Biochemist: The target is a DUF6884 domain-containing protein from Thermoactinomyces.

Target sequence: MKIAFVSCSKMKREIRCPACEMFTSALFRKAFSYCKDHYDQVYILSAHYGLLHEKQMIAPFDRAMRQLSASQRRDWAVRVHIQLLDQLRKQSIAWEEIELVAFYAGEDYRTFLIELFPETIPVVVPLAGLPIGKQLRFFKEQGY

Starting nanobody, numbered sequentially along the chain: EVQLVESGGGLVQAGGSLRLSCVASGITISKRLLAWYRQPPGNERDWVATIYFDVIYYADSVKGRFTVSRDNAKNTLYLQMNSLEPEDTATYYCWDFKKEIWGQGTLVTVSS

Backbone model:
């Protein structure tokens, strides 16, 4: 089983809606659509909510990861880790069934979270080091 | 080689308190993602609490009653259990997420 994490965007709707519909930036929309086609599970990373399932109903929020200290980012990462374990448990998915985790998320979101995965699970950051324009080009060239 | 050894279990009356220890070797406990789990008789292991640096999270069923702490000099993780209930009866384990290692466990029995 392959899992992808996509970070949210600053651009948001102003009403309560499913998490996958909340974030309106071109980068988020392309990354999310791409990951839905290429991964078995896709989760959204939110500074406010932590880990979001795509259908989870949420209200808009104004919290950004860059505003958090290192200690707060560690706290956030542990919260996300626990939320992921709960999601897998609810679906009766054993931790050993995970072949790969992929991050389509900035350093603010991924740095401390990556540290919390066991050594047996490969972690990849497919678009690491690419500026936003080149990331958008990657998705466009894939038909997104 | 990573080893985790739990101790401090025993028989205690409901409302009582008990402190469990998990002594670690092969890792530095203060920098590790560790957890307490418990396995009630005839049931699956349930998550109890997680600690990473200064971050601690608790399961709702133990929040306010259980406290995780550590002694870095002894490389030991603690679980202070207060206001114990018969439903807390279980074998308690510490777990290292990185290496996926369990301790041998320590049995806690809470009598009514």
């Amino acid at each position: 089983m392959k899992i992808a994490f996509v970070s949210c965007s600053k651009m948001k709707r102003e009403i309560r809606c499913p998490a996958c519909e909340m974030f309106t930036s071109a980068l988020f929309r392309k990354a999310f659509s791409y990951c839905k086609d290429h991964y078995d599970q896709v989760y959204i990373l939110s500074a406010h909510y932590g880990l979001l399932h795509e259908k989870q109903m949420i209200a808009p929020f104004d919290r950004a990861m860059r505003q958090l200290s290192a200690s707060q980012r560690r706290d956030w990462a542990v919260r996300v880790h626990i939320q992921l374990l709960d999601q897998l448990r609810k679906q009766s998915i054993a931790w050993e069934e995970i072949e790969l985790v992929a991050f389509y998320a900035g350093e603010d979101y991924r740095t401390f979270l990556i540290e919390l995965f066991p050594e047996t699970i490969p972690v990849v950051v497919p678009l690491a080091g690419l500026p936003i324009g080149k990331q958008l080009r990657f998705f466009k060239e894939q038909g997104y | 080689e990573v080893q985790l050894v739990e101790s401090g279990g025993g028989l205690v009356q409901a409302g009582g308190s008990l402190r469990l220890s998990c002594v670690a070797s092969g890792i530095t406990i203060s920098k590790r993602l560790l957890a307490w789990y418990r396995q009630p008789p005839g049931n699956e292991r349930d998550w109890v609490a997680t600690i990473y640096f200064d971050v601690i999270y608790y399961a709702d069923s133990v929040k306010g009653r259980f406290t995780v702490s550590r002694d870095n000099a002894k490389n030991t993780l603690y679980l202070q259990m207060n206001s114990l209930e018969p439903e807390d009866t279980a074998t308690y384990y510490c777990w290292d997420f990185k290496k996926e290692i369990w301790g041998q466990g320590t049995l806690v029995t809470v009598s009514s």

Structural biologist: All structures and outcomes here come from computation, and none is a measured result.

Biochemist: What does the mutation E100N do in the binder's CDR3?

Structural biologist: Predicted binding is greatly reduced. Binder E100 rests against target P118 and hydrogen bonds to T120, although it lies near the like-charged E96. Asparagine bonds to E96 instead, giving up the other contacts, and binder F97 shifts away from target L85. Those losses may outweigh the relief of repulsion.

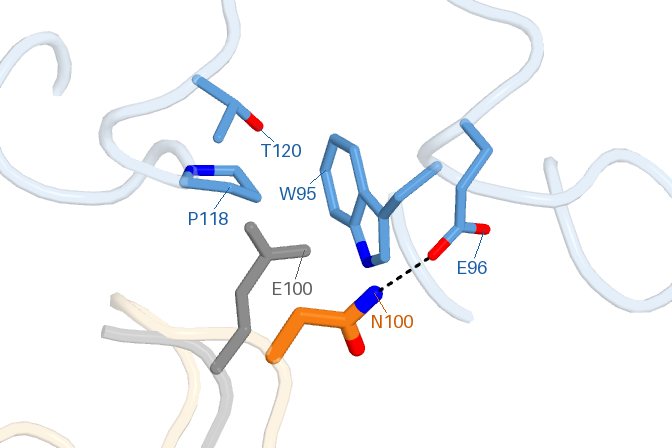
E100N beside target W95, E96, P118 and T120, with the old side chain gray, the new one orange and target residues blue. Throughout, dashed lines are the polar contacts of just the one model drawn; the text goes by what most predictions agree on, which may be fewer bonds.

Biochemist: How about L33A in CDR1 with V55T in CDR2?

Structural biologist: The pair is predicted to be very harmful, leaving no reliable binding pose. Binder L33 normally touches target H81 and L116, while V55 sits against helical R74, D75 and V78. Alanine shortens one hydrophobic side chain and threonine makes the other polar. Either could be responsible.

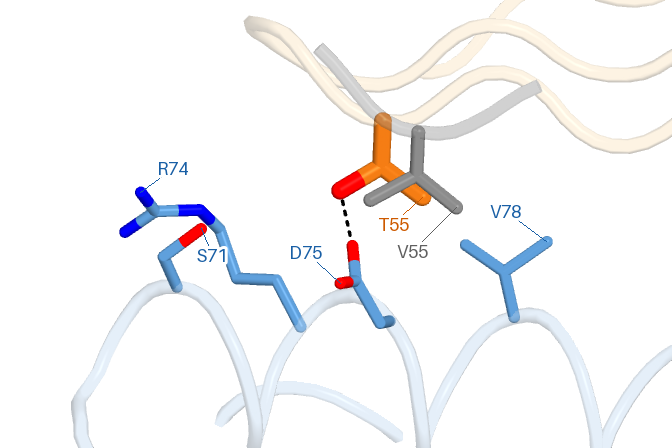
V55T with target S71, R74, D75 and V78.

Biochemist: Suppose Y57K in CDR2 is combined with E100N.

Structural biologist: Predicted binding is improved, and this becomes the working design. Lysine keeps the tyrosine's packing along target D75, V78, R79 and I82, and turns its hydrogen bond with D75 into a salt bridge. Binder D54 also pairs with target R74, while N100 only grazes E96. Since E100N alone does badly, Y57K makes the difference in this background, probably by offering both a long carbon chain and a complementary charge.

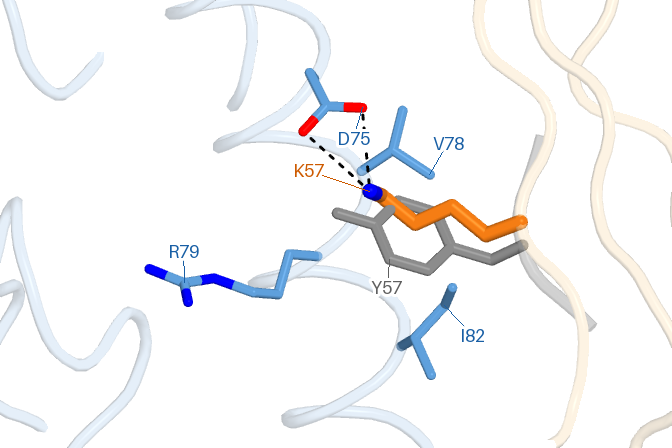
Y57K with target D75, V78, R79 and I82.

Biochemist: What happens with V55P?

Structural biologist: It is predicted to destabilize the complex severely, and no dependable pose emerges. Proline lacks a backbone NH and restricts the chain, so it may distort the stretch of CDR2 that holds valine against target R74, D75 and V78.

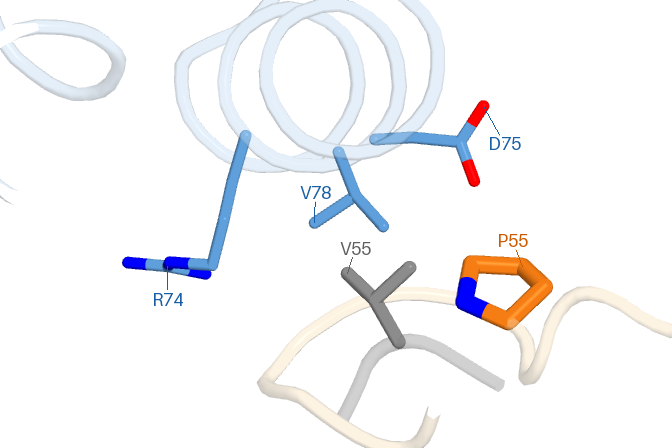
V55P laid onto the earlier design's pose, with target R74, D75 and V78.

Biochemist: And K99R with N100G, both in CDR3?

Structural biologist: The modelled interaction gets weaker. Arginine preserves the lysine's salt bridge to target E119, but glycine makes no lasting contact. Binder D54 loses target R74, and the packing around target L85 and W95 rearranges. A more flexible loop might be the cause, though the two mutations cannot be separated.

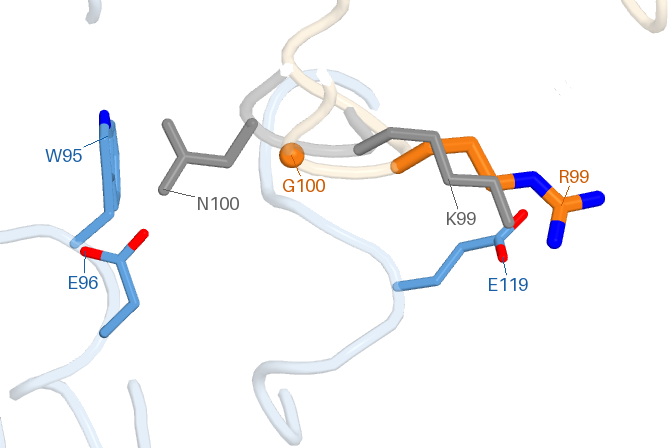
K99R and N100G with target W95, E96 and E119.

Biochemist: The next trial pairs D54N in CDR2 with N100S.

Structural biologist: The predicted effect is strongly negative. Neutral N54 cannot keep the salt bridge to target R74, and S100 merely brushes P118. Binder K57 also loses its packing on target D75, V78 and R79, which suggests that the disturbance spreads along CDR2.

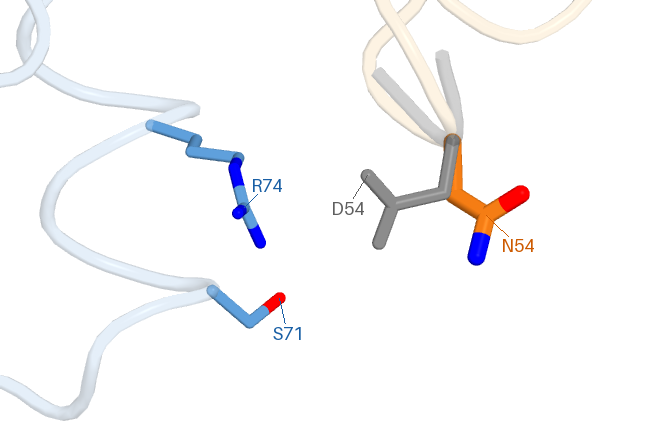
D54N with target S71 and R74.

Biochemist: What about F53T, also in CDR2?

Structural biologist: Predicted binding is sharply reduced. The phenylalanine lies against target R74, which threonine hardly reaches. Aromatic rings suit arginine's long chain and flat, charged tip, so the missing ring is a plausible explanation.

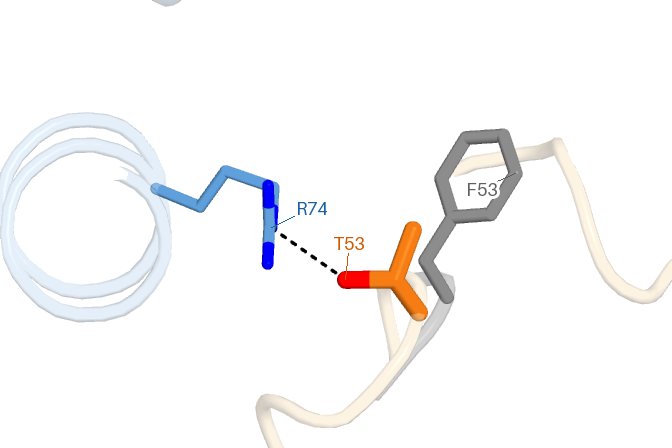
F53T with target R74.

Biochemist: How does L33F fare?

Structural biologist: The modelled interaction gets much weaker. Phenylalanine still meets target H81 and L116, but binder W95 comes off target L85, and binder K98 loses its hydrogen bond to the E115 backbone. The larger ring may crowd a space that fits leucine.

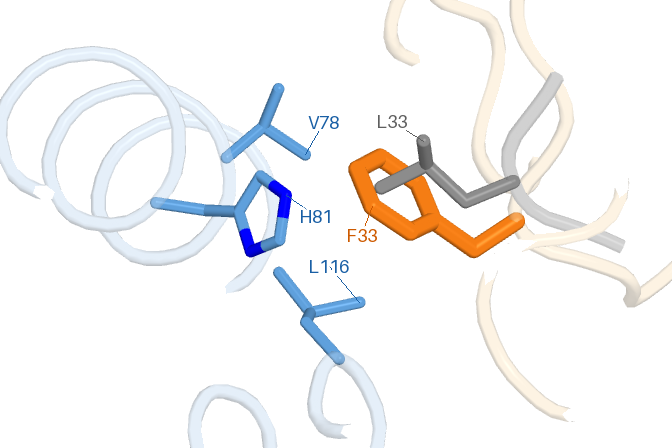
L33F with target V78, H81 and L116.

Biochemist: And L33K together with T50V in CDR2?

Structural biologist: That is predicted to be very harmful. Lysine trades leucine's contact with target H81 for a hydrogen bond to the E115 backbone, while valine packs more fully than threonine on V78 and I82. Despite further gains elsewhere, binder W95 and F97 lose packing. A charge beside hydrophobic target L116 may be costly, but this trial does not isolate it.

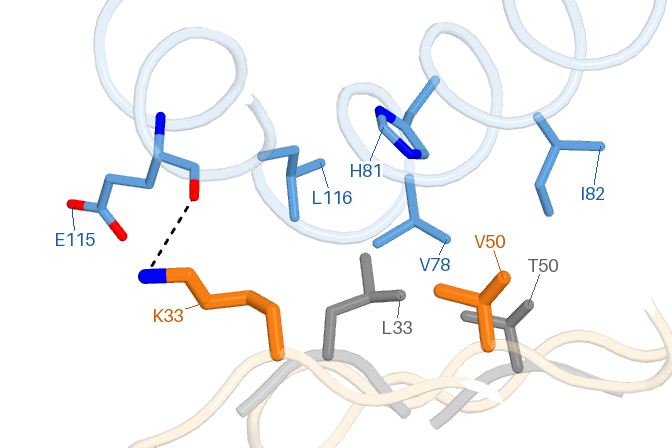
L33K and T50V with target V78, H81, I82, E115 and L116.

Biochemist: What comes of Y52V with D54R?

Structural biologist: Their predicted effect is strongly negative, with no trustworthy pose. Binder Y52 spans target V78 and L116 and hydrogen bonds to E115, and valine has neither its reach nor its hydroxyl. D54R meanwhile puts a positive charge where aspartate pairs with target R74. Both could contribute.

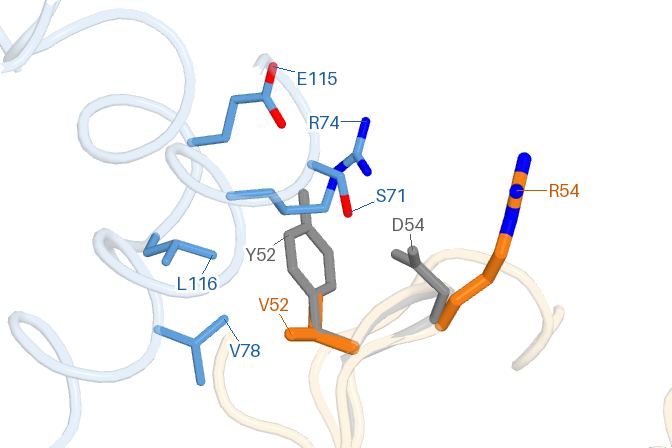
Y52V and D54R laid onto the earlier design's pose, with target S71, R74, V78, E115 and L116.

Biochemist: Back in CDR3, what does K98Y do?

Structural biologist: It is predicted to destabilize the complex greatly, and the model cannot place the nanobody with confidence. The lysine hydrogen bonds to the backbone of target E115 and F117, and its own backbone bonds to that of E119. A bulky, neutral ring probably fits poorly where the target's helix gives way to a loop.

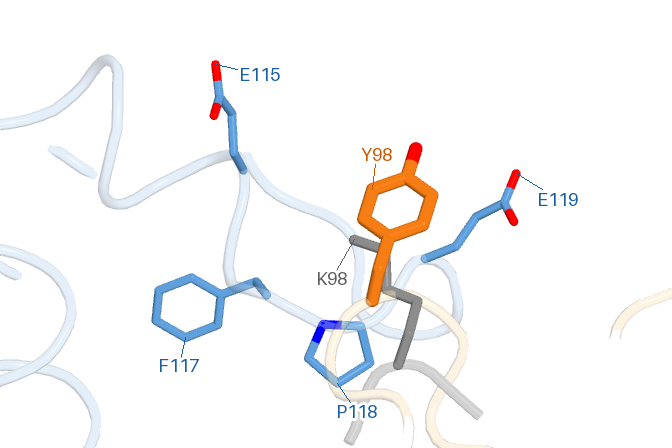
K98Y with target E115, F117, P118 and E119.

Biochemist: And the neighboring mutation, F97G?

Structural biologist: Predicted binding is improved, so it joins the working design. The phenylalanine touches target H81, W95, L116, F117 and P118, whereas glycine only skims the last two. Binder N100 now settles onto target W95 and P118, but the D54 salt bridge and K98's bonds to E115 and F117 disappear. The contacts do not readily explain the gain, though glycine may let CDR3 sit with less strain.

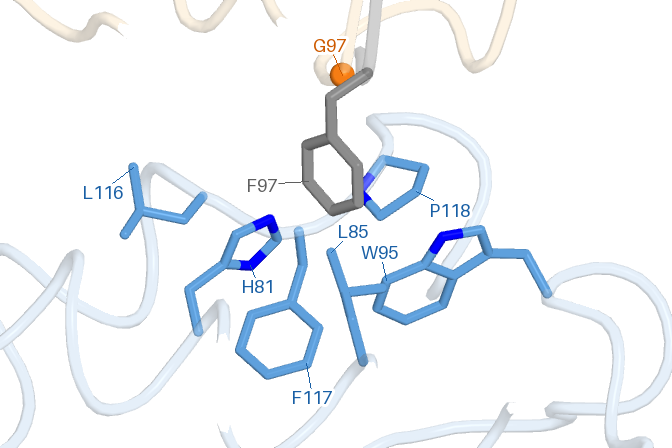
F97G with target H81, L85, W95, L116, F117 and P118.

Biochemist: What if N100E restores the original glutamate?

Structural biologist: The modelled interaction gets weaker. Glutamate still packs on target W95 and P118, but hydrogen bonds to W95 in place of E96. Binder K98 regains its lost bonds, while binder L33 and W95 lose contacts. A neutral amide may suit the acidic E96 better here, although the first trial shows that the preference depends on the rest of the binder.

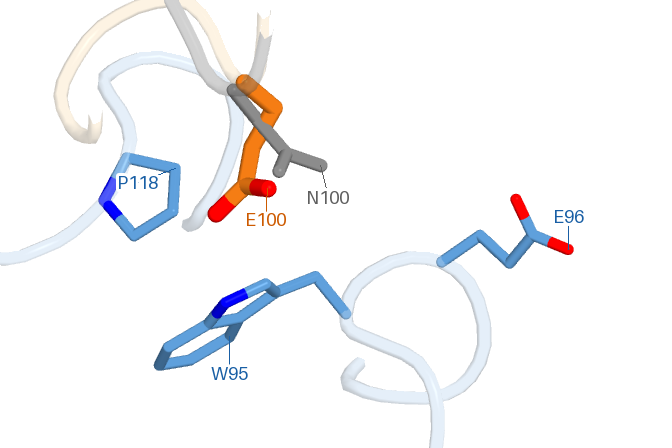
N100E with target W95, E96 and P118.

Biochemist: What does Y52T do by itself?

Structural biologist: Predicted binding is drastically reduced, and no convincing pose remains. Threonine has a hydroxyl but is probably too short to reach target E115 or cover R74, V78 and L116. That points to a need for tyrosine's size, consistent with the earlier valine variant.

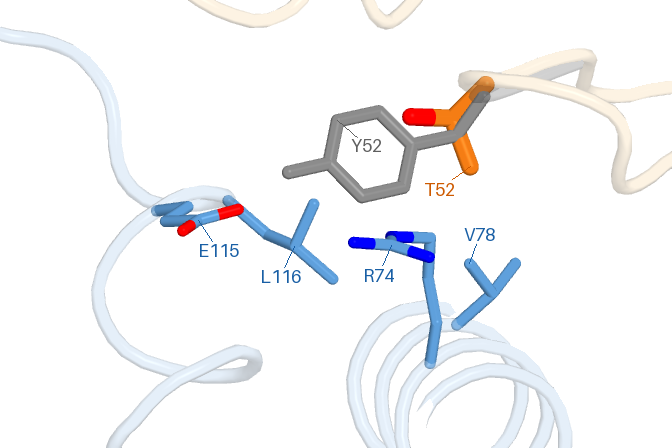
Y52T laid onto the earlier design's pose, with target R74, V78, E115 and L116.

Biochemist: How about K99N?

Structural biologist: The predicted effect is negative. Short, neutral asparagine loses the lysine's packing and salt bridge with target E119. New hydrogen bonds from binder D54 to target S71 and from K98 to the E115 backbone apparently do not compensate.

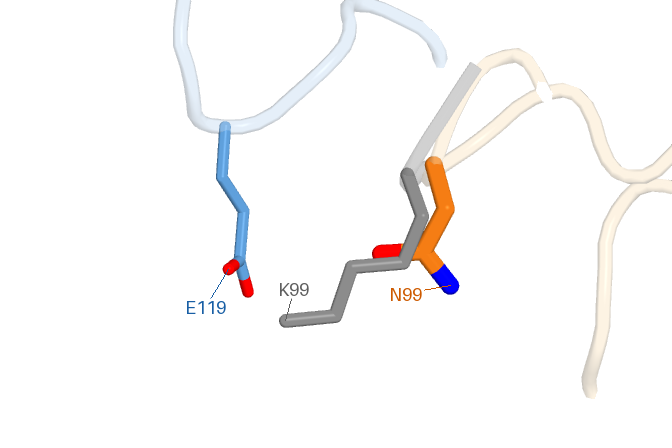
K99N with target E119.

Biochemist: What happens with T50W?

Structural biologist: It is predicted to be very harmful. Threonine only lightly touches target V78 and I82. Tryptophan presses on D75 and V78, and the nanobody shifts: its L33 leaves target H81, framework W47 leaves I82, and V55 leaves R74. New contacts form, but the ring seems too large for the original fit.

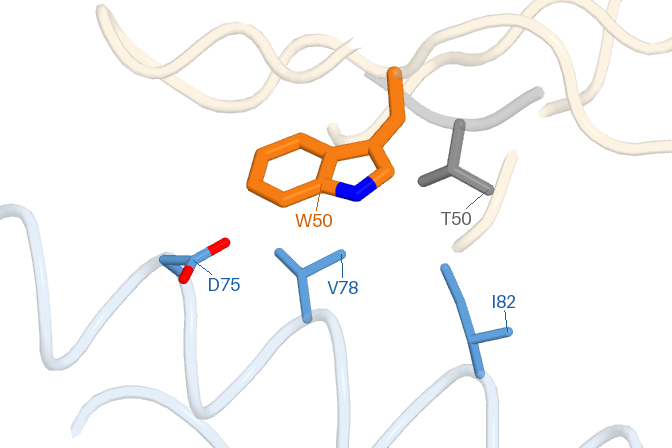
T50W with target D75, V78 and I82.

Biochemist: And F53W?

Structural biologist: That is predicted to stabilize the complex, and it enters the working design. Tryptophan keeps the contact with target R74. Binder D54 gains a hydrogen bond to target S71, binder W95 moves from target L85 to H81, and K98 loses some packing on E119. Together with the threonine result, this suggests that the arginine favors a broad aromatic face.

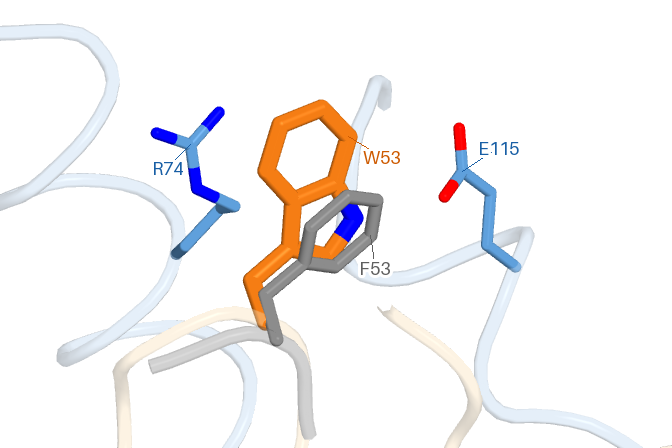
F53W with target R74 and E115.

Biochemist: What about K98R with N100R?

Structural biologist: The modelled interaction gets far weaker. R98 keeps the backbone bond to target E119 and adds a bond to the F117 backbone. R100 stays on target W95 and P118 but loses the hydrogen bond to E96. Farther off, binder W47 loses target I82, and K57 loses packing on D75 and R79. The arginines may win local contact at the expense of the wider fit.

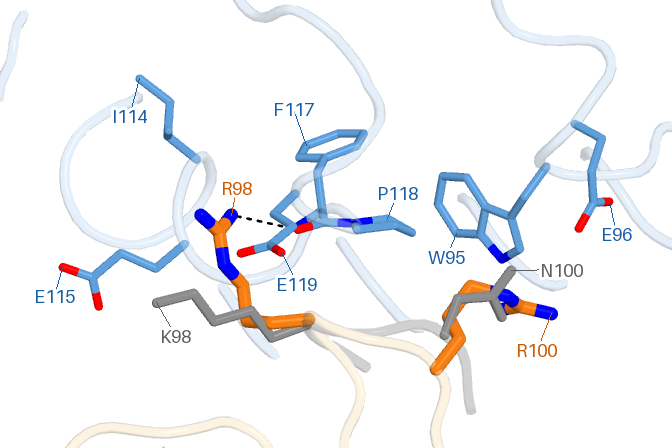
K98R and N100R with target W95, E96, I114, E115, F117, P118 and E119.

Biochemist: Which design comes out best overall?

Structural biologist: The one carrying F53W, Y57K, F97G and E100N. Its predicted binding is greatly improved over the start, and its interface is modelled with confidence.

Final sequence: EVQLVESGGGLVQAGGSLRLSCVASGITISKRLLAWYRQPPGNERDWVATIYWDVIKYADSVKGRFTVSRDNAKNTLYLQMNSLEPEDTATYYCWDGKKNIWGQGTLVTVSS

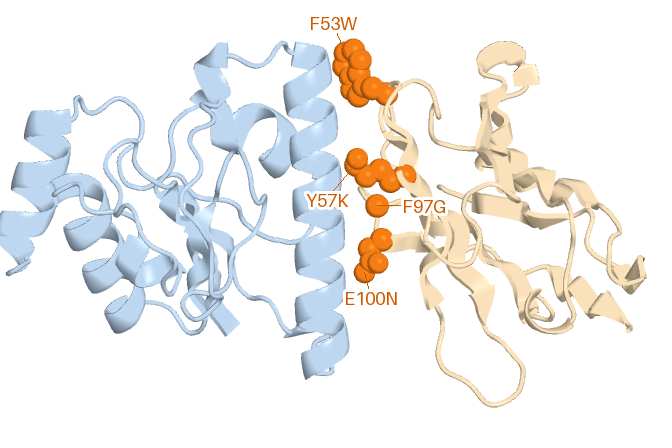
The whole final complex, with the target pale blue, the binder pale orange and side chains that differ from the start as orange spheres.

Biochemist: So what does this target want from a binder?

Structural biologist: Along the target helix that carries R74 to I82, the predictions favor a large aromatic at binder position 53 against R74, valine at 55 against V78, and lysine at 57 paired with D75. Binder Y52 reaches across to target E115 and L116, L33 fits against H81 and L116, and framework W47 covers I82.

In CDR3, they favor glycine at 97, lysine at 98 beside the target's loop, and a positive charge at 99 for target E119. With K57 and G97 present, asparagine at 100 suits target W95, E96 and P118.

They disfavor small side chains at binder positions 52 and 53, proline at 55, the bulkier rings tried at 33, 50 and 98, and removing the charge at 99. Extra contacts are not favored for their own sake, especially when they displace the packing already in place.